Editing a minibinder against cytochrome c5

The target was cytochrome c5 from Gammaproteobacteria, possibly just one domain of the protein. The binder was a 77-residue minibinder with three helices.

Target sequence: MPAAPSAGEVLFTKNCKVCHAQGLNGAPIVGNKAMWAGRKDQGLEVLVQHASEGYGLMPAKGGNTELSKEEITLAIEYMLSTLN

Starting design: DNESDEDVKQAYRIMKNILKHTVRILKRRHGGRLSERLAERILDRHVRAIKYFDLDDESKEEIARRLRRLHRRLLRQ

Modelled complex:
Amino acid sequence: MPAAPSAGEVLFTKNCKVCHAQGLNGAPIVGNKAMWAGRKDQGLEVLVQHASEGYGLMPAKGGNTELSKEEITLAIEYMLSTLN
Amino acid sequence: DNESDEDVKQAYRIMKNILKHTVRILKRRHGGRLSERLAERILDRHVRAIKYFDLDDESKEEIARRLRRLHRRLLRQ
């Protein structure tokens, strides 16, 4: 019986996959080490801040204004985990 | 059912906010207006992204219809 997906994976799938699965508007593609390299170096706190406030073509909270900072953190942590 | 309806509403809200943000920024970068070709490419890319939501085909088509209507309004602004 496979393990249930983590909260981060669930949040990613519902809120972030729409952009980060295929690189909509230049979004770094989940699992793509090259696209994430410069962003990963900025650190988790910066990534969470940018996602929460919007950054370039990424709208605030990925377009789901109901997401808390904790939920955004979990989704970003999931995306970063795909790079190991 | 009601859970499915909430998922569709949230998916549309996400797509709406993404499209509005993209159109606003790209208009600003292009002197306040978008060429017909660029505007069509923007819409097409956002409509194609709907497939990544875990929703049935009828729900995805409804989101696409609403997104096309919104896009036409945004271009007129």
């Amino acid at each position: 019986m496979p393990a249930a997906p983590s909260a981060g994976e669930v949040l990613f799938t519902k809120n972030c996959k729409v952009c980060h699965a295929q690189g909509l508007n230049g979004a770094p593609i989940v699992g793509n080490k090259a696209m994430w390299a410069g962003r990963k170096d900025q650190g988790l706190e910066v990534l969470v801040q940018h996602a929460s406030e919007g950054y370039g073509l990424m709208p605030a909270k990925g377009g789901n204004t109901e997401l808390s900072k904790e939920e955004i953190t979990l989704a970003i942590e999931y995306m970063l985990s795909t790079l190991n | 059912d009601n859970e499915s309806d909430e998922d569709v509403k949230q998916a549309y809200r996400i797509m709406k906010n993404i499209l509005k943000h993209t159109v606003r920024i790209l208009k600003r970068r292009h002197g306040g207006r978008l060429s017909e070709r660029l505007a069509e490419r923007i819409l097409d890319r956002h409509v194609r992204a709907i497939k990544y939501f875990d929703l049935d085909d009828e729900s995805k088509e409804e989101i696409a219809r609403r997104l096309r209507r919104l896009h036409r309004r945004l271009l007129r602004q």

The starting design sat mainly on its first helix, where Ile14, Met15, Asn17, Ile18, His21, Thr22 and Ile25 faced the target. They met a helical stretch around the target's Asn15 to Cys19, the loop at Asn25, and another loop running from Gly56 to Asn64. The binder's second helix added His46 and Tyr52, with Phe53 in the loop just after. All structures and outcomes here were computed, and none came from a lab measurement.

1. The first mutant was Y52E. The binder's Tyr52 lay against the target's Lys17, Ala21 and Gln22. By the score, it was about level with the starting design, which remained the running best. Glu52 still touched Lys17 and Ala21, reached the target's Val18, and hydrogen bonded to Gln22. Apparently a flexible polar side chain could stand in for the ring here.

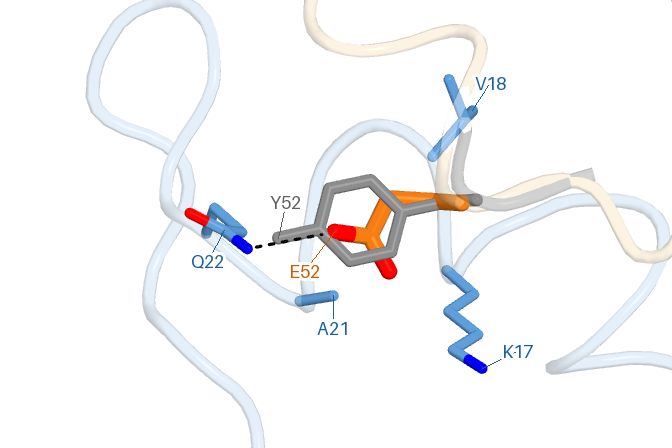
Y52E beside the target's Lys17, Val18, Ala21 and Gln22, with the old side chain in gray, the new one in orange and target residues in blue. Here and below, any dashes link polar atoms that lie close in one sampled model; the text counts only contacts that most of the models share.

2. In Q10K+R13N+Y52H, the binder's Gln10 had grazed the target's Asn64, Arg13 had grazed Gly63 and Glu66, and Tyr52 had rested on Lys17, Ala21 and Gln22. The predicted effect was neutral. Lys10 and Asn13 only brushed the target's Glu66 and Gly63, respectively. His52 kept the tyrosine's partners and added the target's Val18, while the binder's Lys51 gained a hydrogen bond to Gln22. Position 52 again looked tolerant.

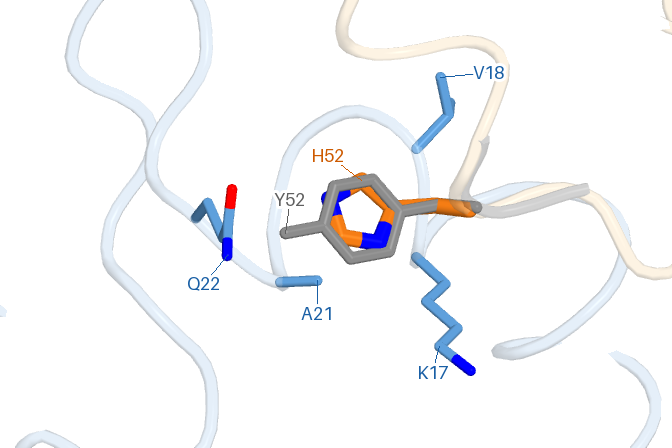
Y52H with the target's Lys17, Val18, Ala21 and Gln22.

3. F53R replaced a binder phenylalanine that packed against the target's Val18. This mutant was predicted to bind worse. Arg53 left the valine for the target's Lys14, touching it and hydrogen bonding to its backbone. That bond probably could not repay the loss of a hydrophobic contact, especially with two positive side chains now close together.

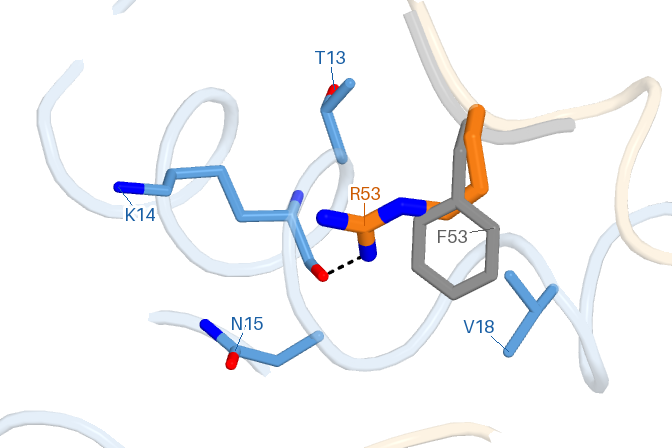
F53R with the target's Thr13, Lys14, Asn15 and Val18.

4. R24A shortened an arginine in the binder's first helix that had no stable contact with the target. Predicted binding was essentially unchanged. Ala24 made no contact either, and since alanine suits helices, there was probably little to lose.

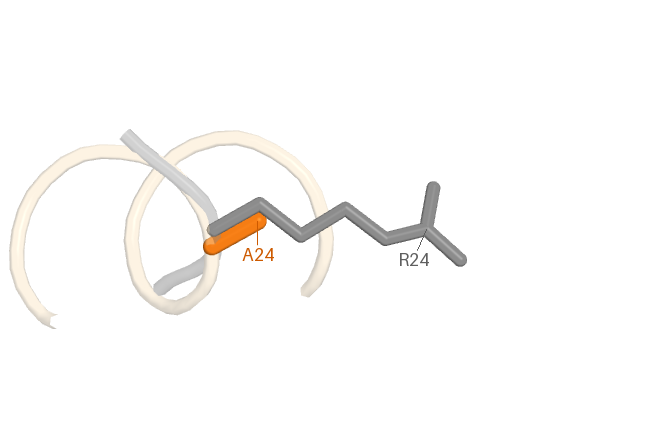
R24A, with no target residue near enough to be drawn.

5. Next came I18P, at a binder isoleucine that sat against the target's Cys19 and Pro59. It was far inferior by the score. The mutant could not be placed on the target with confidence, so there were no new contacts to interpret. Proline lacks the backbone NH needed for helical hydrogen bonding, and it likely distorted the main binding helix near its middle.

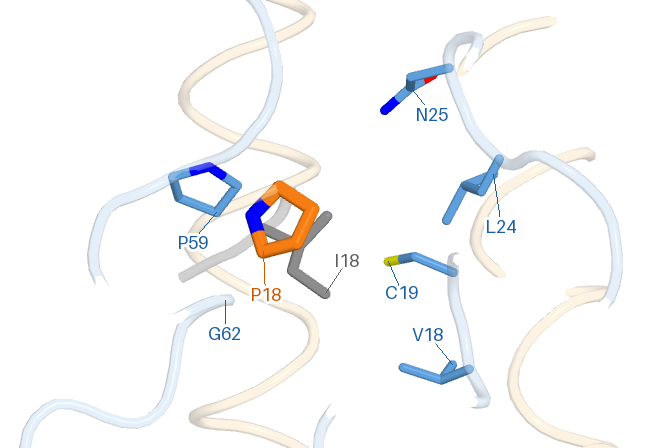
I18P with the target's Val18, Cys19, Leu24, Asn25, Pro59 and Gly62.

6. N17Y changed the binder's Asn17, which touched the target's Gly63 and hydrogen bonded to its backbone. The predicted effect was negative. Tyr17 spread across the target's Pro59, Gly63 and Thr65, but the hydrogen bond was gone. Glycine leaves its backbone accessible, and a short amide that paired with it seems to have been worth more than broader contact from a ring.

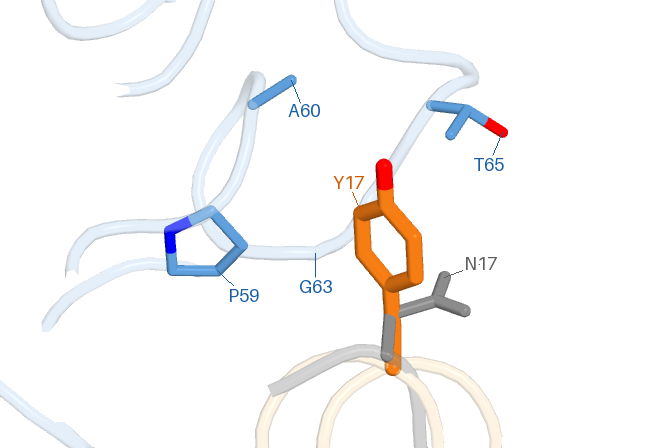
N17Y with the target's Pro59, Ala60, Gly63 and Thr65.

7. The next mutant was H21N+L26M+K51R. The binder's His21 hydrogen bonded to the backbone of the target's Gly56 and leaned on Leu57 and Pro59, Leu26 had no steady partner, and Lys51 just reached Gln22. It came out roughly even with the running best. Asn21 hydrogen bonded to the backbones of both Gly56 and Leu57 and stayed against Pro59. Met26 and Arg51 made no lasting contact, and the binder's Arg13 gained a salt bridge to the target's Glu66. Asparagine plausibly took over the histidine's role of pairing with the loop backbone.

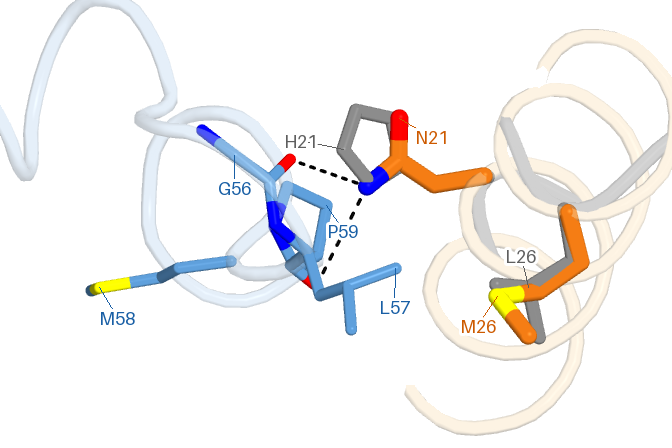
H21N and L26M with the target's Gly56, Leu57, Met58 and Pro59.

8. In I14Q+R45I+H46E, the binder's Ile14 had packed against the target's Asn15 and Asn64, Arg45 had skimmed Gln22 and Leu24, and His46 had rested on Leu24. The combination was inferior by the score. Gln14 hydrogen bonded to the backbones of the target's Asn15 and Gly62 and touched Gly63. Ile45 and Glu46 both met Leu24, and Glu46 hydrogen bonded to Asn25. Losing the isoleucine's packing may have outweighed the new polar contacts, but the blame could not be assigned to one edit.

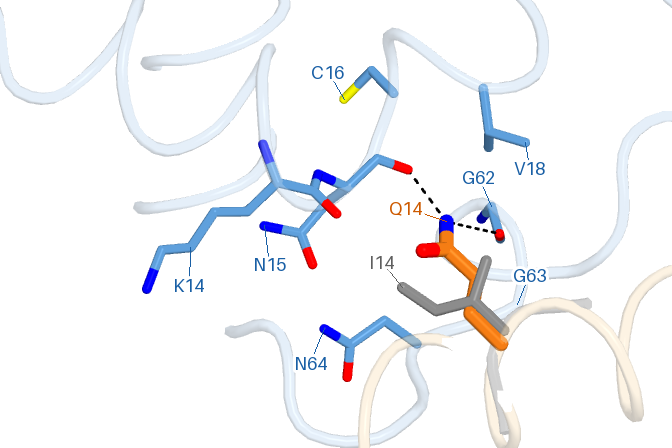
I14Q with the target's Asn15, Gly62, Gly63, Asn64 and nearby residues.

9. I18T+I25L+H46F altered the binder's Ile18, which lay on the target's Cys19 and Pro59, along with Ile25 on Leu57 and His46 on Leu24. The score showed no real difference. Thr18 kept Pro59 but lost Cys19, Leu25 stayed on Leu57, and Phe46 covered both Leu24 and Asn25. The binder's Gln10 also gained a hydrogen bond to the target's Asn15. Gains and losses may have cancelled, or each edit may simply have been mild.

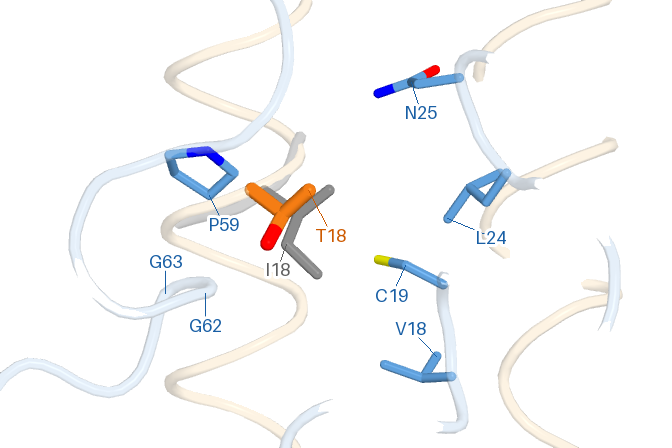
I18T with the target's Val18, Cys19, Pro59 and nearby residues.

10. D1S changed the binder's first residue, an aspartate with no regular target contact. The mutant was predicted to bind better and became the running best, so later mutants carried Ser1. The serine had no stable contact either, which left the gain without a direct explanation at the interface.

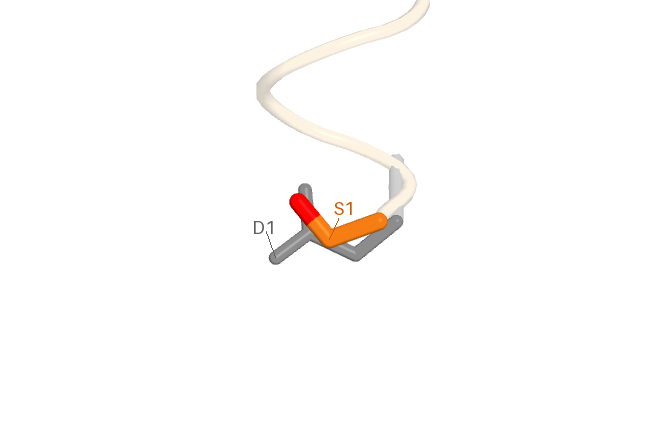
D1S, with no target residue close enough to appear.

11. I14V trimmed one carbon from the binder isoleucine that lay against the target's Asn15 and Asn64. The predicted effect was negative. Val14 kept only Asn64, and a hydrogen bond that the running best made between the binder's His46 and the target's Asn25 disappeared. Valine was probably too short to span both asparagines. This fitted the earlier glutamine mutant, which had also given up the isoleucine's packing.

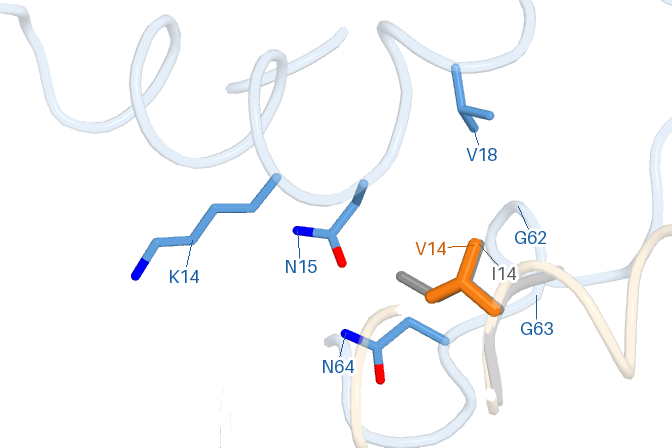
I14V with the target's Asn15, Asn64 and nearby residues.

12. K51Q removed the charge from a binder lysine that only glanced off the target's Gln22. It was neither superior nor inferior by the score. Gln51 had no steady contact, suggesting that this edge position contributed little.

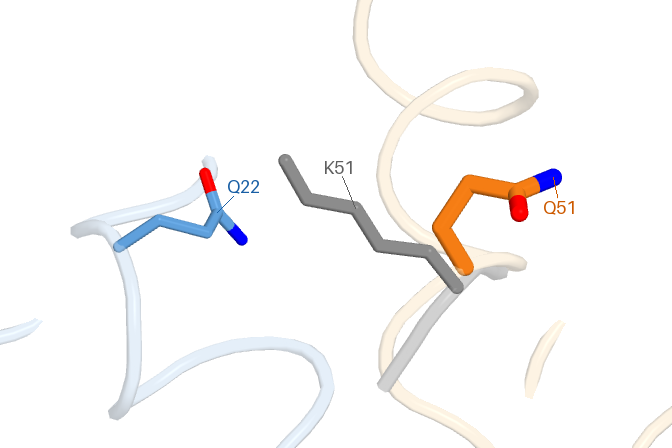
K51Q with the target's Gln22.

13. In I25V+D54E+H71L, the binder's Ile25 had rested on the target's Leu57, while Asp54 and His71 had no consistent contact. The mutant was predicted to bind about as well as the running best. Val25 still met Leu57, Glu54 brushed the target's Thr13, and Leu71 found no partner. With leucine also tolerated earlier, position 25 seemed to accept aliphatic side chains of varied shape. The bond from the binder's His46 to Asn25 vanished here too, so it was probably not essential.

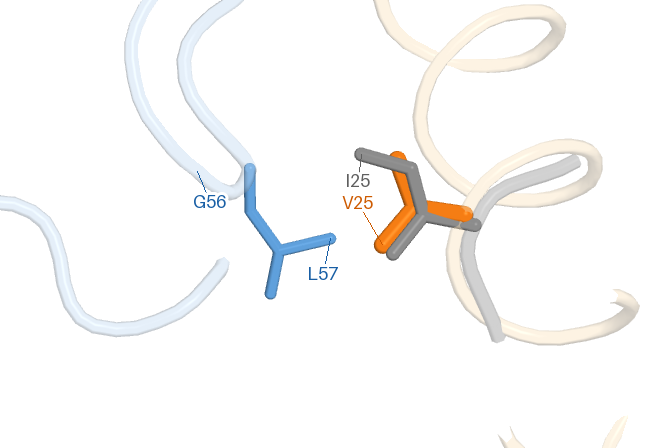
I25V with the target's Gly56 and Leu57.

14. N17D put an acid in place of the binder amide that hydrogen bonded to the backbone of the target's Gly63. Predicted binding got worse. Asp17 still touched Gly63 but made no hydrogen bond to it, and the bond from the binder's His46 to the target's Asn25 was also lost. Aspartate has nearly the shape of asparagine but lacks its side-chain NH2. Taken with the tyrosine result, this suggested that position 17 needed a well-placed hydrogen bond donor.

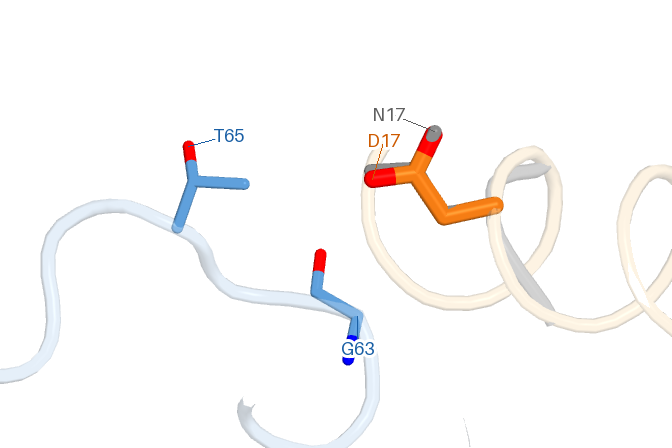
N17D with the target's Gly63 and Thr65.

15. E62D shortened a glutamate in the binder's third helix that had no steady contact with the target. The predicted effect was negligible. Asp62 kept the charge and likewise made no contact, which probably explains why little changed.

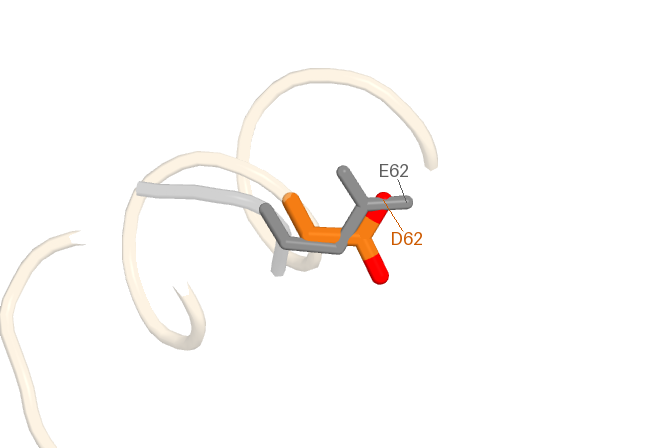
E62D, with no target residue within drawing range.

16. In I18V+R45D+Y52E, the binder's Ile18 had packed against the target's Cys19 and Pro59, and Arg45 had grazed Leu24. Tyr52 had touched Lys17, Ala21 and Gln22, with a hydrogen bond to Gln22 in the running best. This mutant was superior by the score and was kept. The binder's Val18 held both Cys19 and Pro59, Asp45 still only grazed Leu24, and Glu52 lay against the target's Lys17, Val18 and Ala21. The binder's Asp7 also gained a salt bridge to the target's Lys14. An acid beside Lys17 may have helped, but Y52E alone had been neutral in the starting design, so no single edit could take the credit.

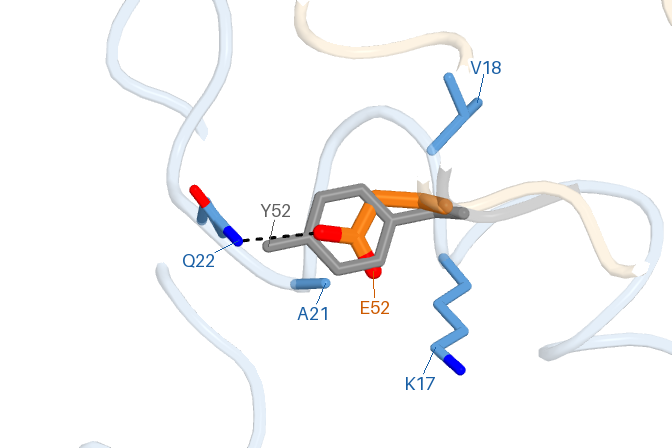
Y52E with the target's Lys17, Val18, Ala21 and Gln22.

The best design overall was therefore D1S+I18V+R45D+Y52E. It was predicted to bind far better than the starting design, and its interface was modelled with confidence.

Final design: SNESDEDVKQAYRIMKNVLKHTVRILKRRHGGRLSERLAERILDDHVRAIKEFDLDDESKEEIARRLRRLHRRLLRQ

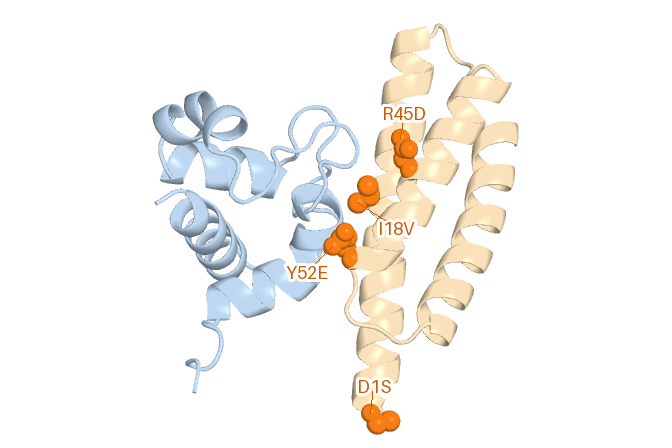
The whole final complex, with the target in pale blue, the binder in pale orange and the side chains that differ from the start as orange spheres.

For this target, the predictions favored an unbroken first helix carrying most of the interface. On the binder, that meant isoleucine at 14 to span the target's Asn15 and Asn64, asparagine at 17 for the Gly63 backbone, and valine or isoleucine at 18 against Cys19 and Pro59. Position 21 took histidine or asparagine for the Gly56 backbone, and position 25 took an aliphatic side chain against Leu57. The binder's Met15 and Phe53 covered the target's Val18, while Thr22 and His46 hydrogen bonded to Asn25. In the final model, the binder's Leu26 also met Leu57, and Asp7 and Arg13 formed salt bridges with the target's Lys14 and Glu66.

Binder positions 24, 51, 52 and 62 tolerated the substitutions tried. The predictions argued against proline at 18, a shorter side chain at 14, tyrosine or aspartate at 17, and arginine at 53. Glutamine at 14 was also suspect, though it was never tested alone. New hydrogen bonds did not guarantee better predicted binding when they came at the cost of hydrophobic packing.